# Tuning a minibinder against a RimM PRC barrel protein

The target is the ribosome maturation factor RimM PRC barrel domain-containing protein from Candidatus Cloacimonadota.

Target sequence: MESSDLIGIGRLGGSDPDGFHRVLVKPRFRAFFEDVTSVFLIFNSHRVFYVTICERKVKDQKILVRFAEDGIEAERRLHKETIVAIDPVDMEEDETLDYLLGYKVIFAEQDLGEVRNYFHNNAQYVLEIEMPDGSELLVPFVDHYVQAVLEDPGVIALENVQDLIDLALTPTK

Starting minibinder: SEEEKILRREIIFLRMRIFDILEILNIDYRAFYMGEYEDIEDDDERELLAEARELRELLDEAKEALREARAAQ

Computed backbone of the complex, before any changes:
């Protein structure tokens, strides 16, 4: 498993004098995080720790955890950011976008093609759309861009994507 | 060109990182872009917001670089 396959659920903050780290957890993962016992800490693509949460508490709505392993704060300080991540096999529900493969994609009066694949790289999902001319259109799968997902027939209606379309178009040579 | 392809992917990855931070902060993307959000007093959240603003600057730089690369052909 490559570190890019891990699902980022938040960020690790600094520790207090008692060794408790703040963890800023994405809202949709907070319930999952309450029961998790081990997580990955991604400092960069070559520096990933697998750590055990030995104590947790909530203070003033802040999630605080202490880890069983030593050296985490020292390592955290060496890096611009630390991503808290999980192995997708530990998720109870399938969060994949496989069901969108082959969906037709539209924006205003434009046929933008169809969904061919997707990826996330520890962050948000991104749709890979093959446009009619064979060009690749990349669209983050977030409410800002996705107006509607319709079934029967499968269609994704996009909004706010003109600048993404402009990025995708390459002059024919 | 290969340079244009690299820049396009960099632009998308920068957007992905911005959206990731905004999800953690529970800030709407349009509100972030327009500067229409409440001041954050929590130090850890302020640090993330500052990172999102830095990423926005990098995003703008990458867009300009792409425009220049396309103009030069």
């Amino acid at each position: 498993m490559e570190s890019s396959d891990l699902i980022g659920i938040g960020r690790l903050g600094g520790s207090d004098p008692d060794g408790f780290h703040r963890v800023l957890v994405k809202p949709r993962f907070r319930a999952f995080f309450e029961d998790v016992t081990s997580v990955f800490l991604i400092f960069n693509s070559h520096r990933v720790f697998y750590v055990t949460i030995c104590e947790r508490k909530v203070k003033d709505q802040k999630i605080l955890v202490r880890f069983a392993e030593d050296g985490i704060e020292a390592e955290r300080r060496l890096h611009k950011e630390t991503i808290v991540a999980i192995d997708p096999v530990d998720m109870e529900e399938d969060e994949t976008l496989d069901y969108l493969l082959g969906y037709k994609v539209i924006f205003a009066e434009q046929d933008l093609g169809e969904v061919r694949n997707y990826f996330h790289n520890n962050a948000q999902y991104v749709l890979e759309i093959e446009m009619p001319d064979g060009s690749e259109l990349l669209v983050p799968f977030v409410d800002h861009y996705v107006q509607a997902v319709l079934e029967d027939p499968g269609v994704i209606a996009l909004e706010n994507v003109q600048d993404l379309i402009d990025l995708a178009l390459t002059p024919t040579k | 060109s290969e340079e244009e392809k690299i820049l396009r992917r960099e632009i998308i990855f920068l957007r992905m990182r911005i959206f990731d931070i905004l999800e953690i902060l529970n800030i709407d993307y349009r509100a972030f872009y327009m500067g229409e959000y409440e001041d954050i007093e929590d130090d850890d959240e302020r640090e993330l917001l500052a990172e999102a603003r830095e990423l926005r600057e990098l995003l703008d730089e990458a867009k300009e670089a792409l425009r220049e690369a396309r103009a030069a052909q």

All structures and outcomes here are computed: a prediction, not an assay, decides each result.

## 1. If the binder carries M16E, does binding suffer?

Result: Yes, predicted binding suffers badly.

Met16, in the binder's first helix, rests against the target's Phe119, His120, Ala123 and Val126. Glu16 finds no lasting partner, the pose shifts, and binder Ile11 and Ile12 lose hydrophobic contacts. A negative charge probably suits this partly nonpolar patch poorly. The starting design remains the template, the best design so far, on which each candidate is built.

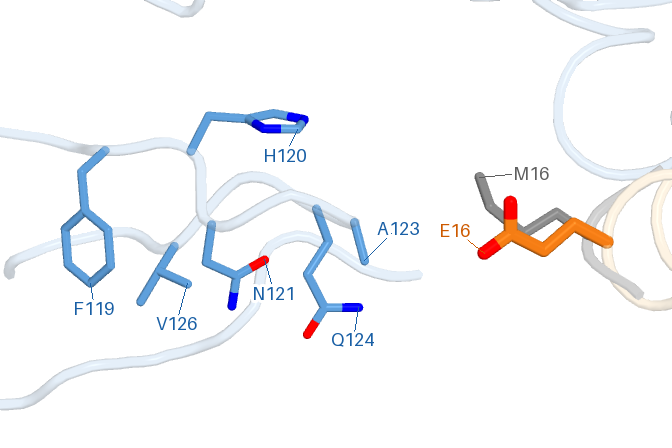
M16E near target Phe119, His120, Ala123 and Val126, with the old side chain gray, the new one orange and target residues blue. Dashes in these pictures mark polar contacts in a single prediction; only those that persist from model to model count as bonds in the text.

## 2. Is E51Q a favourable change?

Result: It is predicted to be neutral, and is not kept.

Glu51, in helix 3, forms a salt bridge with target Arg11 but sits near the like-charged target Glu81. Gln51 gives up both and hydrogen bonds to the backbone of target Lys80. The gains and losses may cancel.

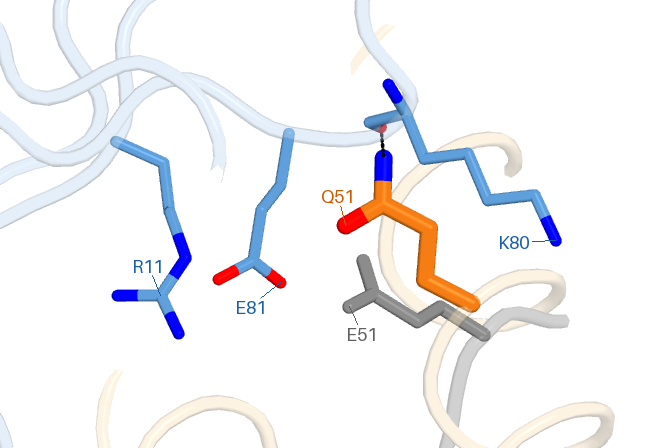
E51Q with target Arg11, Lys80 and Glu81.

## 3. Do K5R, M16S and L59A together raise affinity?

Result: Yes, predicted affinity improves, and this candidate becomes the template.

Ser16 trades methionine's broad packing for a hydrogen bond to target Asn121 and contact with Gln124. Nearby, binder Ile12 reaches target Pro140, and binder Arg17 bonds to the Asn121 backbone. Arg5 grazes target Leu169, where Lys5 had no steady partner, while position 59 makes no lasting contact before or after.

A small, uncharged residue at 16 may let the helix settle differently, but no single mutation can take the credit.

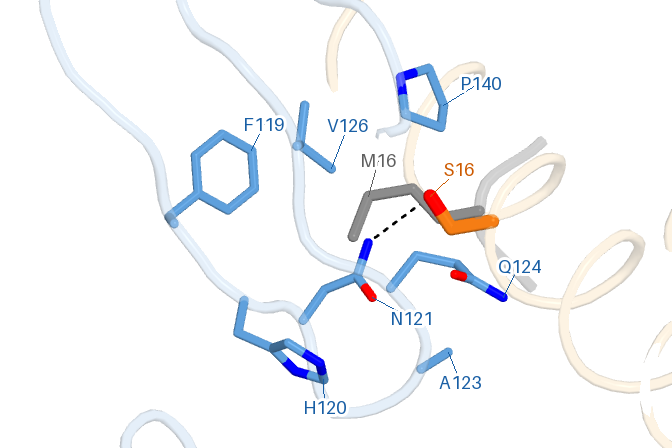
M16S among target residues including Phe119, Asn121, Gln124 and Val126.

## 4. Do R8K, F19W and E51M together compromise recognition?

Result: Yes, predicted recognition is severely compromised, so all three are dropped.

In helix 1, Arg8 makes a salt bridge and a backbone hydrogen bond with target Glu136 and lies against Leu138, Leu167 and Leu169. Lys8 manages only glancing contacts. Trp19 keeps phenylalanine's contacts with target Val142, His144 and Tyr145 but loses Gln124, and binder Arg15 loses its hydrogen bond to Tyr145. Met51 swaps the bridge to target Arg11 for contact with Lys80. The bulkier ring may disturb its neighbours, though the three effects cannot be separated.

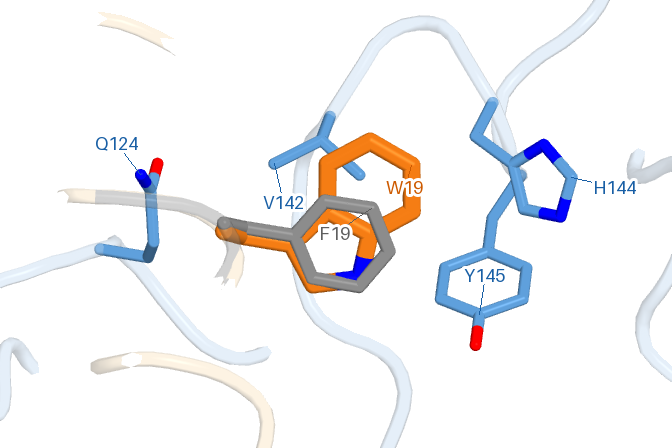
F19W with target Gln124, Val142, His144 and Tyr145.

## 5. Would binding suffer with I11Q?

Result: Yes, predicted binding weakens, and Ile11 stays.

Both side chains reach from helix 1 to target Leu167, so no lost contact explains the drop. A polar amide is probably a poorer partner for leucine than a branched hydrocarbon is.

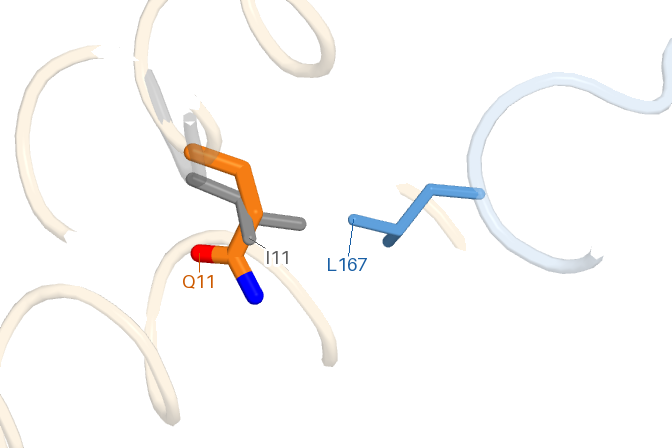
I11Q beside target Leu167.

## 6. Does E51K count as a favourable mutation?

Result: The prediction is neither favourable nor harmful, so the template stands.

Lys51 loses the salt bridge to target Arg11 and only brushes Lys80 and Glu81. With negative, neutral and positive side chains faring alike, charge here seems to matter little.

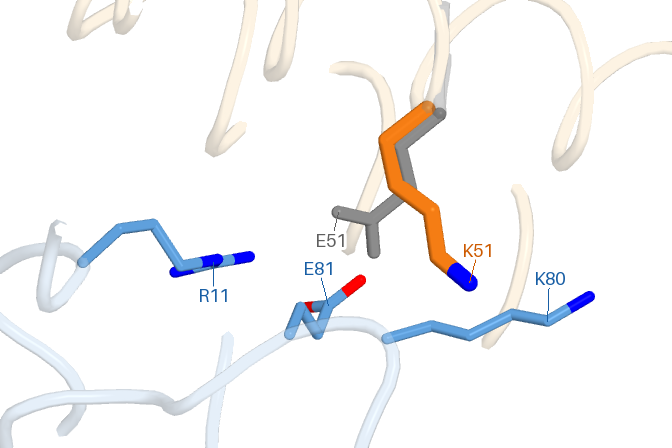
E51K near target Arg11, Lys80 and Glu81.

## 7. Is F19L a gain-of-affinity mutation?

Result: No, predicted affinity is essentially unchanged, and Phe19 stays.

Leu19 still meets target His144 and Tyr145, and picks up Pro140 in place of Gln124 and Val142. A medium-sized hydrophobic side chain apparently serves without an aromatic ring.

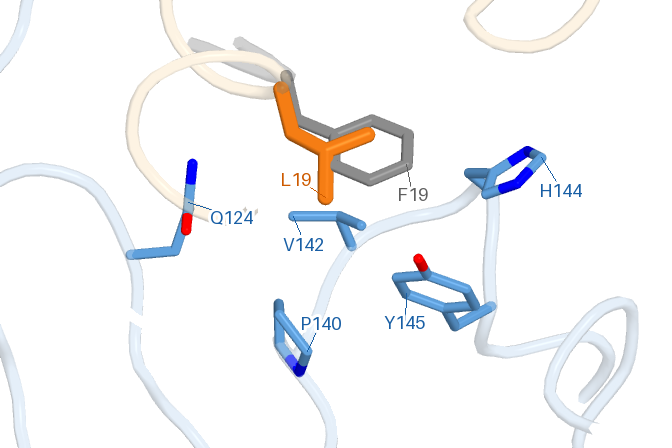
F19L with target Gln124, Pro140, Val142, His144 and Tyr145.

## 8. Does R8H compromise recognition of the target?

Result: No, predicted recognition is unaffected, and the template is unchanged.

His8 gives up arginine's bonds to target Glu136 and its contact with Leu169, but still lies against Leu138 and Leu167. Covering those two leucines may matter more than the salt bridge.

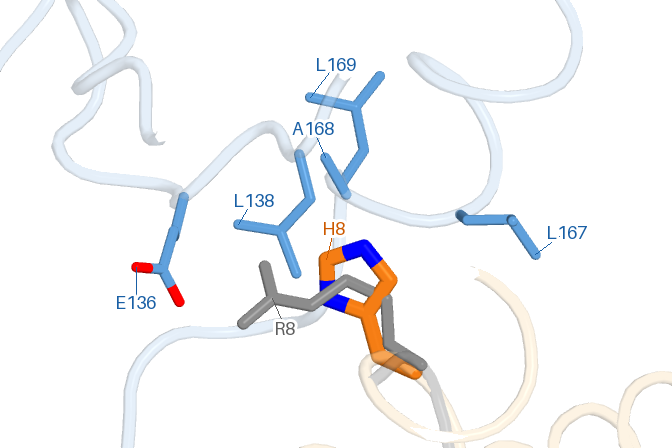
R8H with target Glu136, Leu138, Leu167 and Leu169.

## 9. If E23W is made, does binding suffer?

Result: Yes, predicted binding falls sharply, and the candidate is set aside.

Glu23, late in helix 1, lies against target Lys26 and pairs with Arg28. The tryptophan variant cannot be placed reliably on the target, so its contacts are unknown. A large ring may fit poorly beside these basic residues.

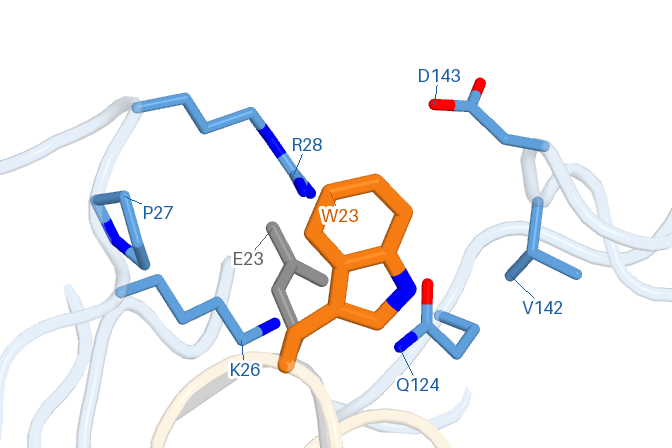
E23W laid onto the template's pose, near target Lys26, Pro27 and Arg28.

## 10. Is E45Y favourable for binding?

Result: It is neutral in the prediction, and Glu45 stays.

This helix 3 position exchanges a salt bridge with target Arg22 for contact with target Leu24. Binder Asp42 and Asp44 also pair with Arg22, which may make a third acid dispensable.

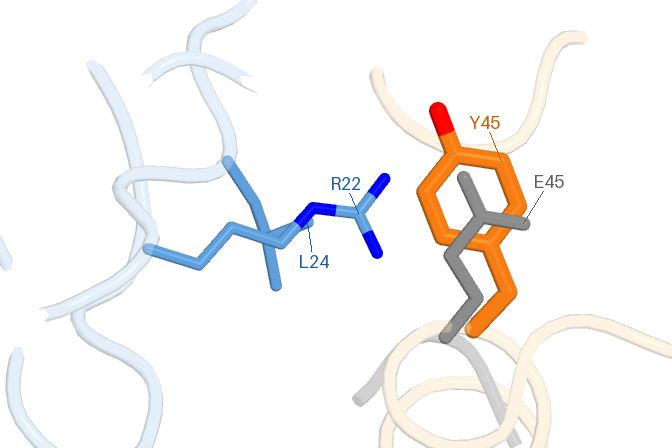
E45Y with target Arg22 and Leu24.

## 11. Does Y29R bring a gain in affinity?

Result: No, predicted affinity drops steeply, so Tyr29 is retained.

Tyr29, in helix 2, rests against target His144. Arg29 does too, though binder Phe19 loses touch with target Val142. These modest changes hardly explain so large a drop, but a flexible, charged chain may support this corner less well than an aromatic ring.

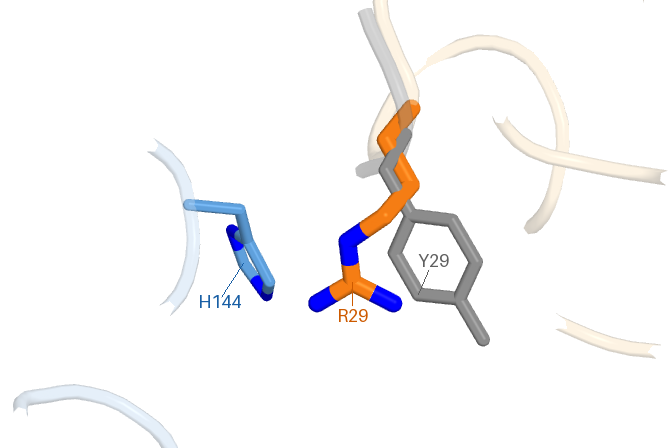
Y29R beside target His144.

## 12. Is recognition compromised by L48Q?

Result: No, predicted recognition improves, making this the new template.

Leu48, in helix 3, simply leans on target Arg11. Gln48 keeps that contact, adds a hydrogen bond to it and reaches target Leu24. An amide can both lie along arginine and accept a hydrogen bond from it, which plausibly explains the gain. Binder Glu47 also gains a salt bridge to target Arg76, while binder Glu23 loses its bridge to Arg28.

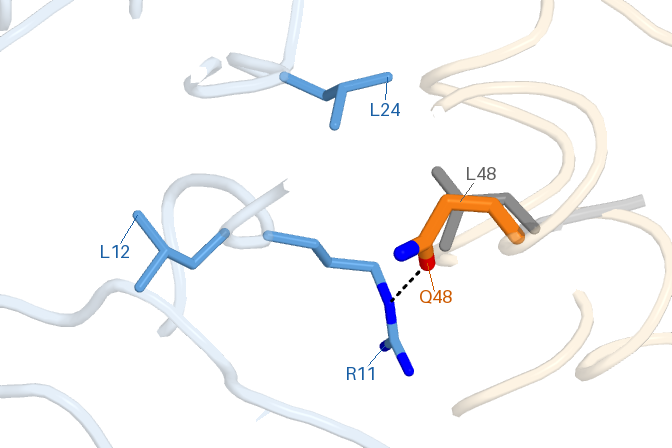
L48Q with target Arg11, Leu12 and Leu24.

## 13. Would E47M make binding suffer?

Result: No, predicted binding holds steady, and the template stands.

Met47 loses the new helix 3 bridge to target Arg76 and finds no lasting replacement. That ion pair therefore seems to contribute little.

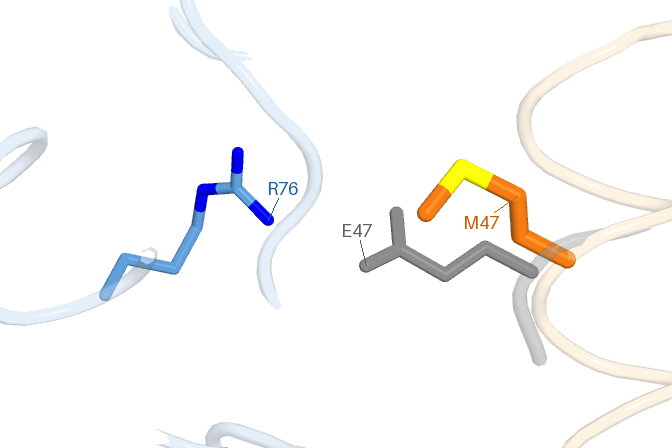
E47M near target Arg76.

## 14. Is R17K a favourable mutation?

Result: Yes, it is predicted to be favourable, and it joins the template.

Arg17, in helix 1, pairs with target Glu81 and hydrogen bonds to the Asn121 backbone. Lys17 drops that hydrogen bond but keeps the salt bridge and nestles against Glu81. Binder Phe13 now touches target Asn121, and binder Asp20 bonds to Gln124 while losing its bridge to Arg11. The slimmer cation may let its neighbours seat better.

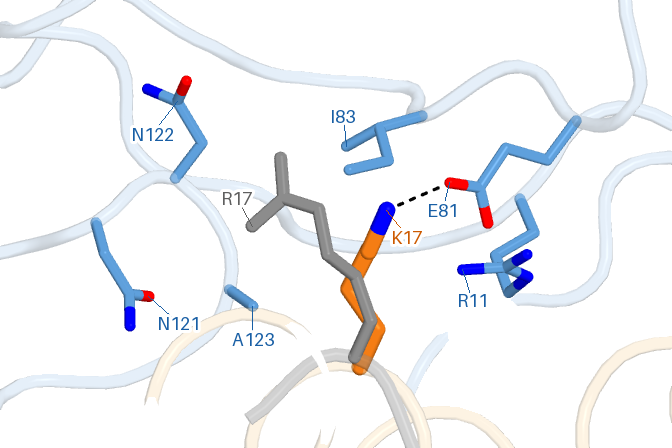
R17K among target residues including Arg11, Glu81 and Asn121.

## 15. Does L55K increase affinity?

Result: No, predicted affinity is greatly reduced, and Leu55 stays.

Leu55, in helix 3, only skims target Glu81. Lysine might seem a natural partner for that acid, yet the variant yields no trustworthy placement on the target. The contacts offer no explanation, though leucine may help hold the binder's own helices together.

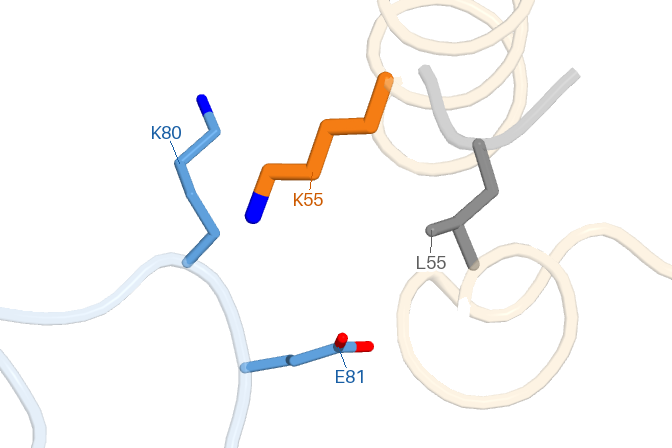
L55K laid onto the template's pose, near target Lys80 and Glu81.

## 16. Does R9Y compromise recognition?

Result: No, predicted recognition is about the same, so Arg9 remains.

Arg9, in helix 1, lies against target Phe119 and pairs with Glu128. Tyr9 keeps Phe119 and replaces the salt bridge with contact to Leu138, apparently an even trade.

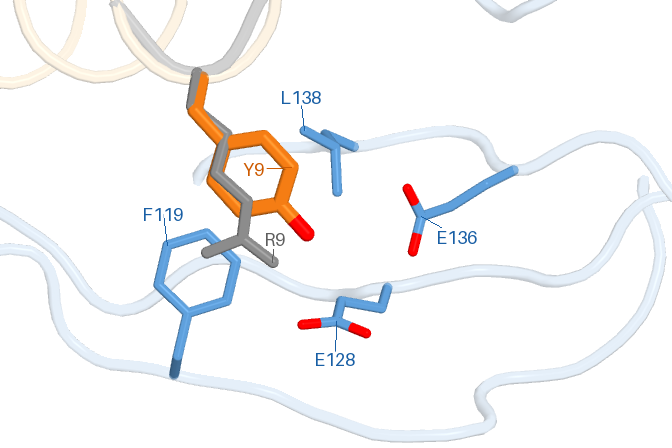
R9Y with target Phe119, Glu128 and Leu138.

## 17. If I24Y is introduced, does binding suffer?

Result: Yes, predicted binding suffers heavily, and the mutation is dropped.

Binder Ile24, late in helix 1, sits against target Arg11, Leu24 and Lys26. Tyr24 keeps all three and adds a hydrogen bond to the backbone of target Gly10. However, binder Asp20 loses its bond to target Gln124, and binder Glu23 loses contact with Pro27. The larger ring may wedge the helix out of its preferred position.

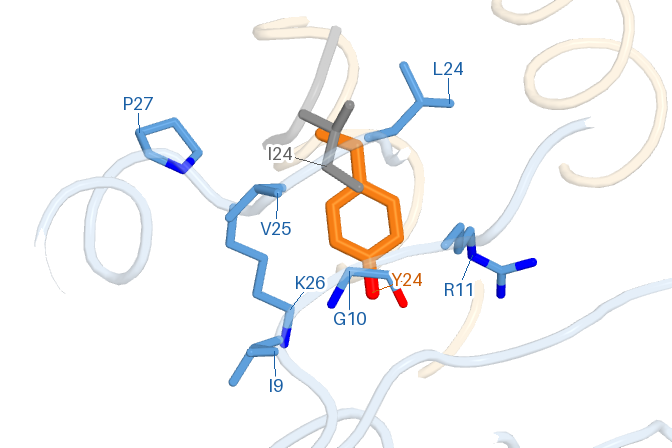
I24Y among target residues including Gly10, Arg11, Leu24 and Lys26.

## 18. Is R70E a favourable change for binding?

Result: It is predicted to be neutral, and is not carried forward.

Arg70, near the end of helix 3, hydrogen bonds to the backbone of target Asp166, Leu167 and Ala168. Glu70 merely grazes Leu169, while binder Arg8 shifts from target Glu136 to the Leu167 backbone. These bonds near the target's tail appear replaceable.

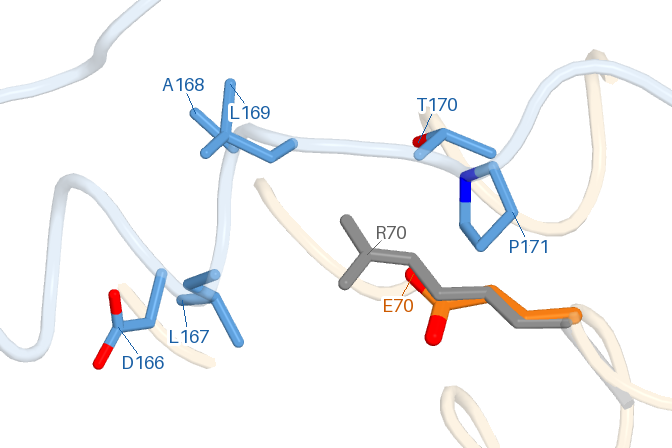
R70E with target Asp166, Leu167, Ala168 and Leu169.

## The final design

The best design is candidate 14, carrying K5R, M16S, R17K, L48Q and L59A. Its interface is modelled with confidence, and its predicted binding is far better than the starting design's.

Final sequence: SEEERILRREIIFLRSKIFDILEILNIDYRAFYMGEYEDIEDDDEREQLAEARELRELADEAKEALREARAAQ

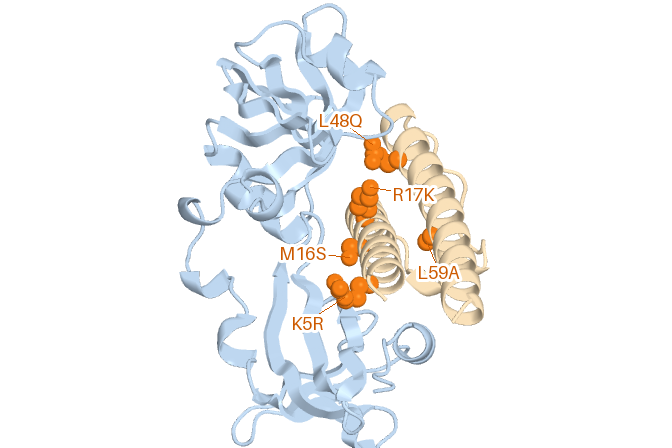
The final complex, with the target pale blue, the binder pale orange and the side chains that differ from the start as orange spheres.

## What this target wants from a binder

Helix 1 carries much of the modelled interface. The predictions favour hydrophobic Ile11 against target Leu167, compact Ile24 against target Arg11, Leu24 and Lys26, and phenylalanine or leucine at 19 against target His144 and Tyr145. Binder Ile12 and Arg15 add nonpolar and polar contacts but are never varied. Position 16 works with an uncharged residue, with serine supported only as part of a triple mutation. Lysine is preferred to arginine at 17, facing target Glu81.

Beyond that helix, the predictions favour aromatic Tyr29 beside target His144 and the amide of Gln48 at target Arg11. Binder positions 8, 9, 45, 47, 51 and 70 each tolerate losing a salt bridge or hydrogen bonds.

They argue against glutamate at 16, glutamine at 11, the large rings of Trp23 and Tyr24, positive charges replacing Tyr29 or Leu55, and the combination of R8K, F19W and E51M.